# Reading replacements in an antibody against a PepSY domain

Target, a PepSY domain-containing protein from the Parcubacteria group (possibly a single domain of it): MNKSRYPTVSLLELNQKLDAEAKRLVREKEEGIVKYVSKVANLNGNSRMVFKRKSGAEVTLSFRLNADGNIRLAYEKQV

Starting antibody Fv: VH: EVQLVESGGGLVQPGGSLRLSCAASEFTISDNIMSWVRQAPGKGLEWVSVILTDGKTYYADSVKGRFTISRDSSKNTLYLQMNSLRAEDTAVYYCARFGTPDGFDYWGQGTLVTVSS VL: DIQMTQPPSPLFASVGDRVTITCRASQSISNFLAWYQQKPGKAPKLLIYKASNLQSGVPSRFSGSGSETEFTLTISSLQPDDFATYYCQQNLTPLLTFGQGTKVEIK

Binder residues carry H: or L: for the heavy or light chain, numbered sequentially along each. Target residues have no prefix. None of these antibodies has been made or assayed, so every structure and binding effect is a prediction.

The site combines the target's N-terminal loop and helical L11 with the stretch from A41 to R48, where strands flank a loop bearing L43 and N44. At the start, CDR-H1 and CDR-H2 meet the N-terminal region and L43, CDR-H3 hydrogen-bonds to N42, N44 and N46, and the light chain reaches A41, N42, N46 and R48. Each design modifies the incumbent, the best sequence so far, and is judged against it.

## H:L52F/L:S30R

How does H:L52F/L:S30R change affinity for the target? Probably lowers it, and the starting sequence remains the incumbent. H:L52 in CDR-H2 rests against L11 and L43, while L:S30 in CDR-L1 hydrogen-bonds to R48. The variant has no reliable pose. Phenylalanine may crowd the leucines, or the new arginine may repel R48, but the pair cannot be separated.

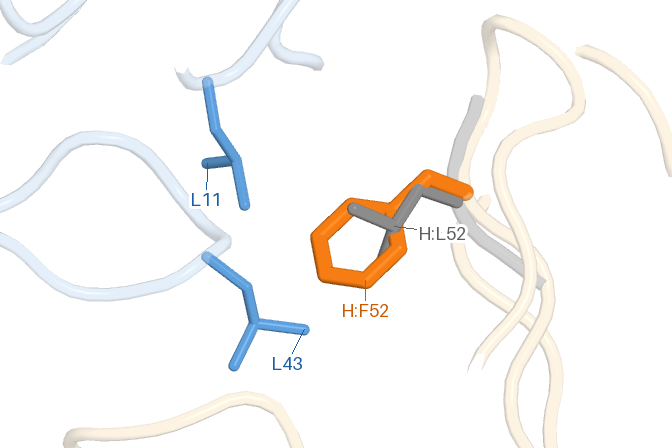
H:L52F overlaid on the incumbent's pose near L11 and L43, with the old side chain gray, the new one orange and target residues blue. Dashes in these pictures mark polar contacts in a single prediction; the text counts only contacts that most of the models share.

## H:D54H

Would H:D54H tighten or loosen the grip on the target? Loosen it, by prediction. H:D54 in CDR-H2 only grazes V9, S10 and L11, and the histidine variant cannot be placed with confidence. Such faint contacts explain little, though a ring may be too bulky here.

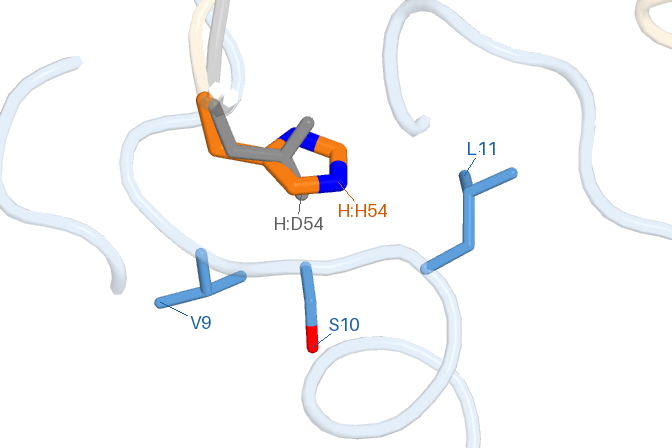
H:D54H overlaid on the incumbent's pose beside V9, S10 and L11.

## H:F98L/H:G99D

In what direction, if any, would H:F98L/H:G99D move binding? Downward, in the model. In CDR-H3, H:F98 lies against L43 and N44, and the backbone of H:G99 hydrogen-bonds to N44. No dependable complex emerges for the variant. Leucine offers less surface than the ring, and aspartate may strain a backbone suited to glycine; either could be responsible.

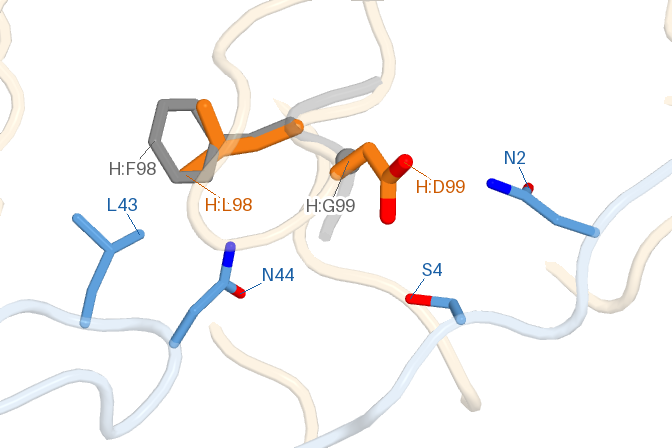
H:F98L/H:G99D overlaid on the incumbent's pose, with N2, S4, L43 and N44.

## H:D54N/H:F98K

How does H:D54N/H:F98K alter the way the binder recognises the target? Recognition is predicted to worsen, and the binding mode becomes uncertain. H:D54 merely skims V9 to L11, whereas H:F98 covers L43 and N44. A charged lysine against L43 is the likelier culprit, although the asparagine may contribute.

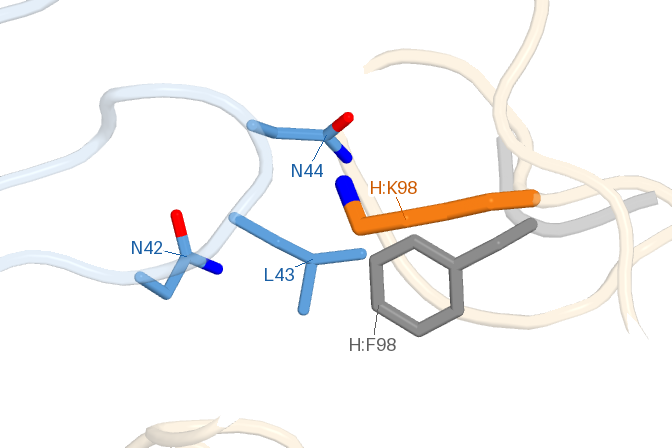
H:F98K overlaid on the incumbent's pose near N42, L43 and N44.

## H:F98Q

Should H:F98Q be avoided? Yes, predicted binding drops. No trustworthy pose is found, and this time the replacement stands alone. Leucine, lysine and glutamine all lack a ring, so the common inference is that L43 and N44 are better served by a broad aromatic face.

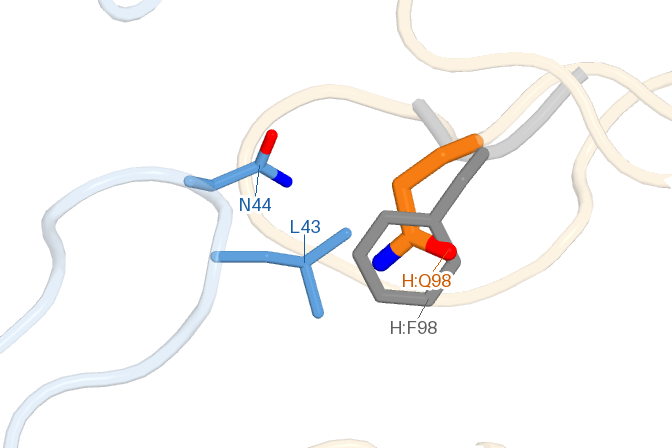
H:F98Q overlaid on the incumbent's pose beside L43 and N44.

## L:N31D

How does L:N31D change affinity for the target? Probably raises it, and this design becomes the incumbent. L:N31 in CDR-L1 only brushes R48 and E76. Aspartate has nearly the same shape but a negative charge, and it forms salt bridges with R48 and K77. Neighboring L:F32 also gains contact with R48. Matching the charge of this basic patch is the likely benefit.

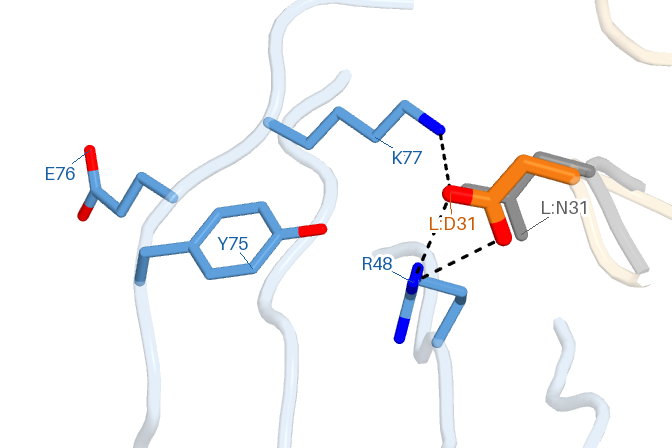
L:N31D with R48, Y75, E76 and K77.

## H:K56S/L:T93I

Would H:K56S/L:T93I tighten or loosen the grip? Neither, likely, so the incumbent stays. CDR-H2 position 56 makes no lasting contact as lysine or serine. In CDR-L3, L:T93 just reaches L43, whereas isoleucine nestles against L11, A41, N42 and L43 and shares a backbone hydrogen bond with A41. H:Y58 gains contact with L11, L:S30 with R48 and L:F32 with V40. The contacts do not explain why this fuller interface brings no gain.

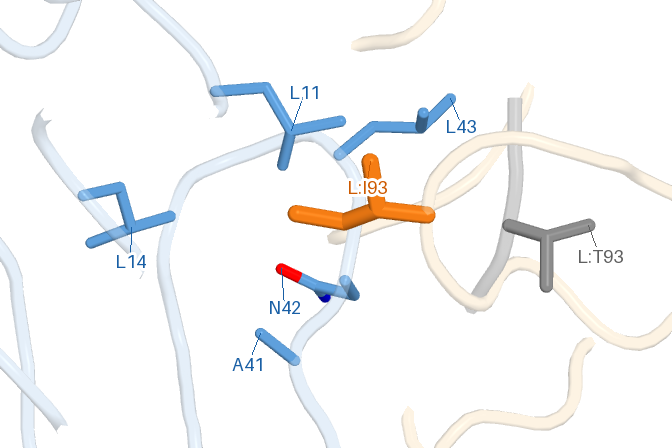
L:T93I among L11, L14, A41, N42 and L43.

## L:F32E

In what direction, if any, would L:F32E move binding? Sharply downward, by prediction. L:F32 in CDR-L1 lies across N42, N46 and R48, and the glutamate variant lacks a credible pose. An acid near R48 might look attractive, but it apparently cannot replace the flat surface that a ring presents to amide and guanidinium groups.

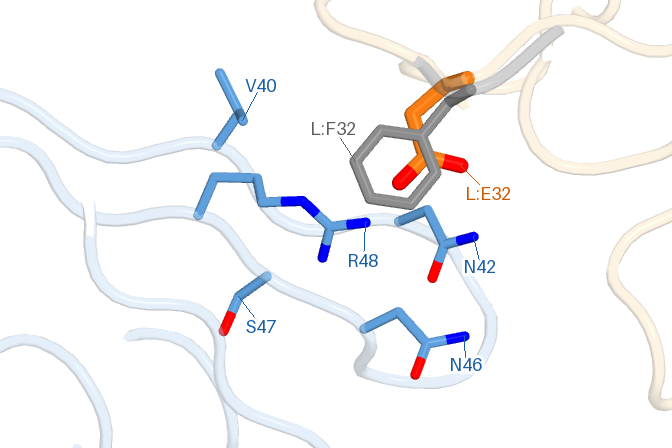
L:F32E overlaid on the incumbent's pose, with V40, N42, N46, S47 and R48.

## H:T53S/L:D31N

How does H:T53S/L:D31N alter recognition of the target? Predicted recognition worsens, with no settled pose. Serine removes a methyl group from H:T53, which leans on Y6 from CDR-H2. Asparagine removes the charge that pairs L:D31 with R48 and K77. That reversal undoes an earlier gain and could suffice, leaving the serine's effect unknown.

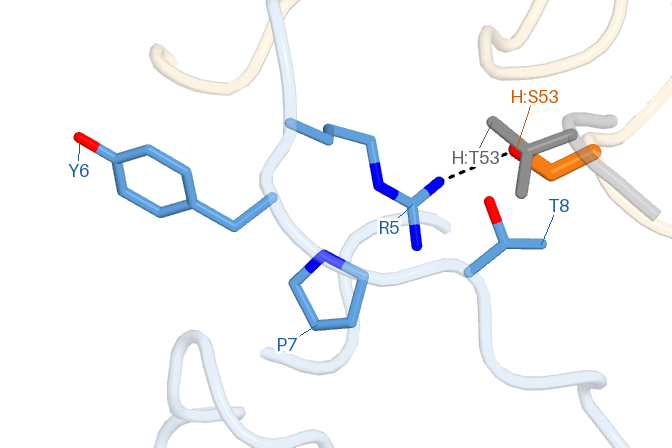
H:T53S near R5, Y6, P7 and T8.

## L:D31K

Should L:D31K be avoided? Yes, modelled binding drops, and the variant finds no convincing position on the target. Lysine puts a positive charge where aspartate pairs with R48 and K77, presumably turning attraction into repulsion.

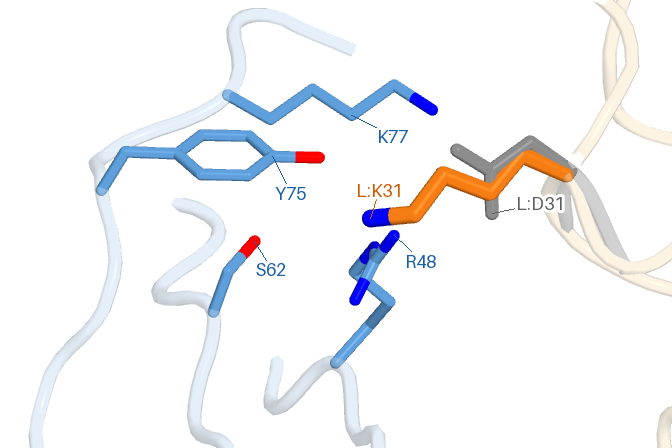
L:D31K overlaid on the incumbent's pose, with R48, S62, Y75 and K77.

## L:T93I/L:L96V

How does L:T93I/L:L96V change affinity for the target? Probably raises it, and both CDR-L3 replacements enter the incumbent. Where threonine only grazes L43, L:I93 again fits against L11, A41, N42 and L43, with the backbone hydrogen bond to A41. Shortening L:L96 to valine leaves only a faint touch on L43. Elsewhere, H:I33 gains contact with N44, H:T100 with R5 and L:F32 with V40.

The smaller valine may make room for isoleucine, or H:K56S may have masked a benefit earlier. Neither replacement is tested alone, so the credit belongs to the pair.

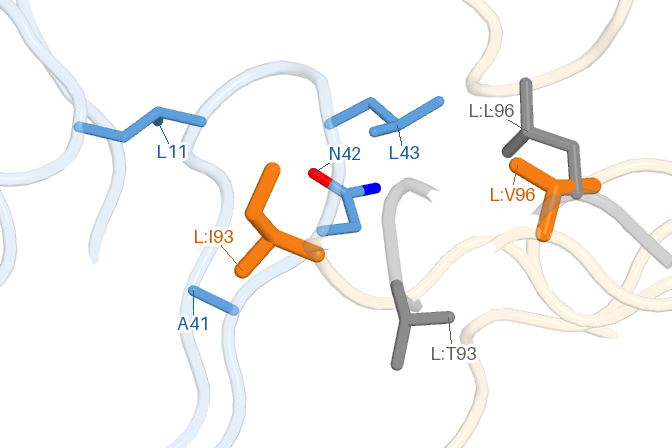
L:T93I/L:L96V with L11, A41, N42 and L43.

## L:D31K with L:I93 and L:V96 in place

Would L:D31K tighten or loosen the grip in this background? Loosen it greatly, the model suggests. Aspartate's salt bridge with R48 disappears, and lysine finds no steady partner. L:S30 picks up a hydrogen bond to R48, but L:F32 loses its contact there, while H:I33 parts from N44 and H:T100 from R5. The charge pair seems to help seat the wider interface.

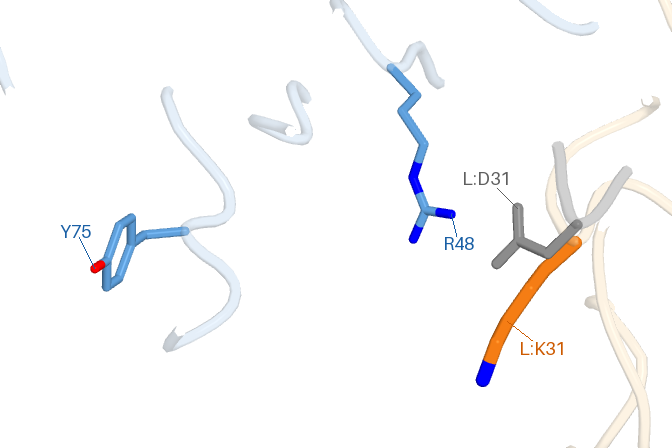
L:D31K beside R48 and Y75.

## H:D54N/L:I93G

In what direction, if any, would H:D54N/L:I93G move binding? Steeply downward, as computed. Heavy position 54 stays marginal, skimming T8 to L11 as aspartate and only V9 and S10 as asparagine. L:G93 keeps the backbone bond to A41 but gives up isoleucine's packing against L11, A41, N42 and L43. L:N91 also loses its backbone hydrogen bond with L43. The missing hydrophobic side chain is the more plausible cause, though it is not isolated.

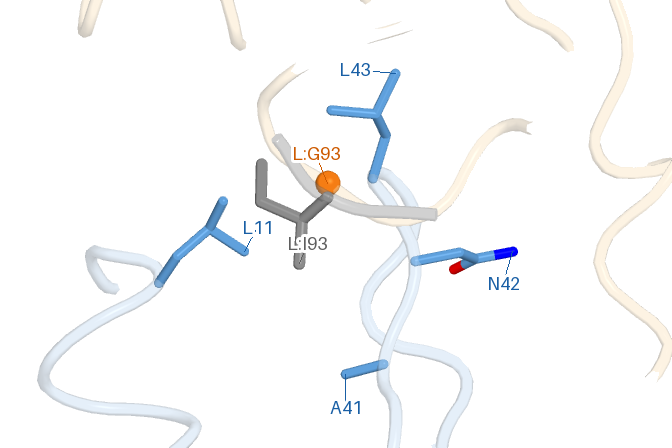
L:I93G with L11, A41, N42 and L43.

## L:N91Y/L:I93M

How does L:N91Y/L:I93M alter recognition of the target? Predicted recognition worsens greatly. L:N91 in CDR-L3 hydrogen-bonds to N42 and, backbone to backbone, to L43; tyrosine simply rests against N42. L:M93 retains most of isoleucine's contacts but no longer packs against A41. H:P101 gains a backbone hydrogen bond to N44, while H:D102 loses its bond to N46 and H:I33 its contact with N44. Tyrosine may disrupt the polar network, although the more flexible methionine could share the blame.

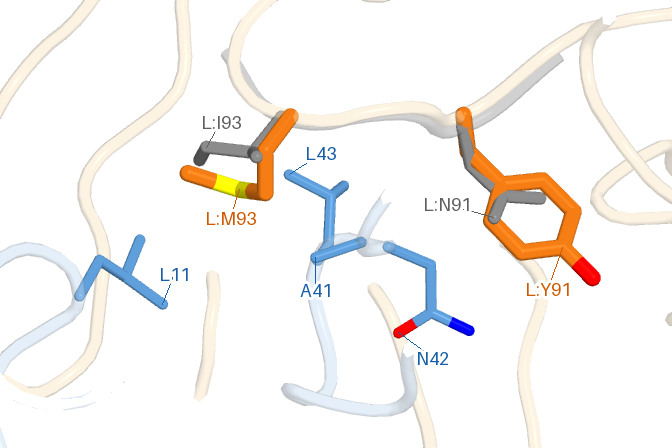
L:N91Y/L:I93M near L11, A41, N42 and L43.

## H:D54S/L:S28V

Should H:D54S/L:S28V be avoided? No, it boosts predicted binding, and both replacements join the incumbent. Where H:D54 only brushes T8 to L11, serine hydrogen-bonds to the backbone of T8 through both its hydroxyl and its own backbone. H:I33 and H:L52 now pack against T8, and H:T53 gains a backbone hydrogen bond to it. CDR-L1 position 28 just grazes V40 as either serine or valine.

A small hydroxyl side chain may allow a closer approach than aspartate, asparagine or histidine does. The contacts thus point to H:D54S, but the valine's share is untested.

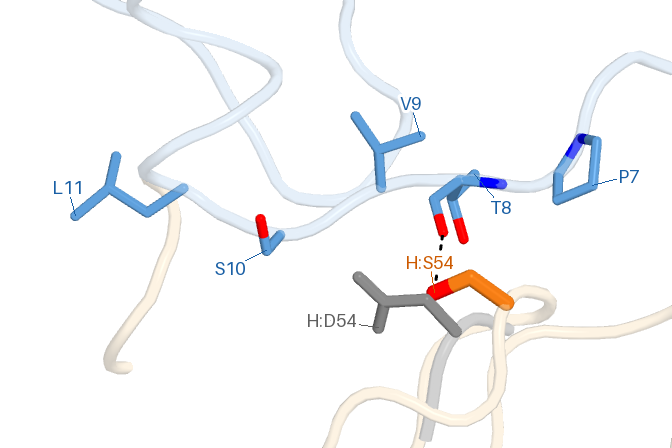
H:D54S alongside P7, T8, V9, S10 and L11.

## L:F32L/L:L92N

How does L:F32L/L:L92N change affinity for the target? Probably lowers it substantially, leaving the incumbent in place. L:F32 now spans V40, A41, N42, N46, S47 and R48, and L:L92 in CDR-L3 sits against V40. The variant's placement is unresolved. Leucine may be too small to cover for the ring, and asparagine is a poor partner for valine, so both could matter.

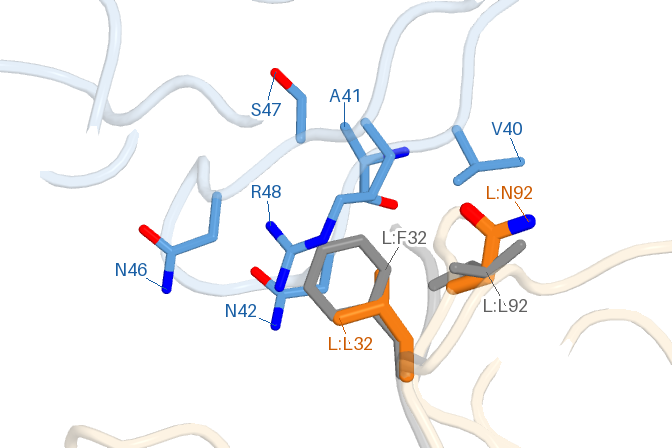
L:F32L/L:L92N overlaid on the incumbent's pose, with V40 to N42 and N46 to R48.

## H:K56E/L:F32E

Would H:K56E/L:F32E tighten or loosen the grip? It is expected to loosen it greatly, and no pose can be trusted. H:K56 now lies against S10, while L:F32 covers the strands on either side of the L43 loop. L:F32E is very costly by itself in an earlier background, so this result says little about H:K56E.

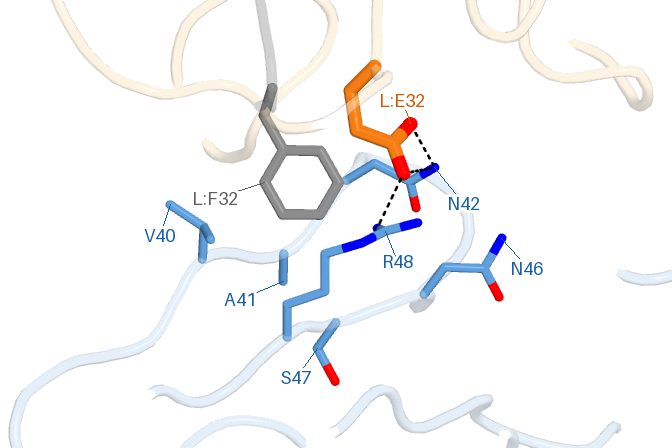
L:F32E with V40, A41, N42, N46, S47 and R48.

## What this target wants

The best design overall carries H:D54S/L:S28V/L:N31D/L:T93I/L:L96V. It is predicted to bind far better than the starting antibody, with a confidently modelled interface.

Its sequence: VH: EVQLVESGGGLVQPGGSLRLSCAASEFTISDNIMSWVRQAPGKGLEWVSVILTSGKTYYADSVKGRFTISRDSSKNTLYLQMNSLRAEDTAVYYCARFGTPDGFDYWGQGTLVTVSS VL: DIQMTQPPSPLFASVGDRVTITCRASQVISDFLAWYQQKPGKAPKLLIYKASNLQSGVPSRFSGSGSETEFTLTISSLQPDDFATYYCQQNLIPLVTFGQGTKVEIK

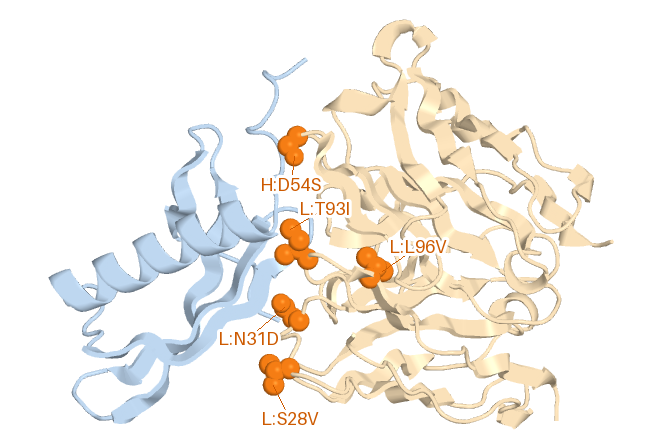
The whole final complex, with the target pale blue, the binder pale orange and side chains that differ from the start as orange spheres.

The predictions favor aromatic rings at H:98, against L43 and N44, and at L:32, across the strands bearing N42 and R48. They also favor aspartate at L:31 to pair with R48. These preferences have the firmest support, since each is tested by a lone replacement.

Paired replacements suggest isoleucine at L:93, accompanied by valine at L:96, to meet the hydrophobic surface of L11, L14 and L43. They also suggest serine at H:54, which joins H:T53 in hydrogen-bonding to T8, and asparagine at L:91 for bonds to N42 and L43. H:G99 and H:D102 add hydrogen bonds around N44, although the glycine is never changed alone and the aspartate is never changed at all. L:V28 may be only a passenger.

The predictions argue against positive charge facing R48, polar or charged substitutes for either ring, and histidine at H:54. Less certainly, they discourage stripping the side chain from L:93 or enlarging L:91.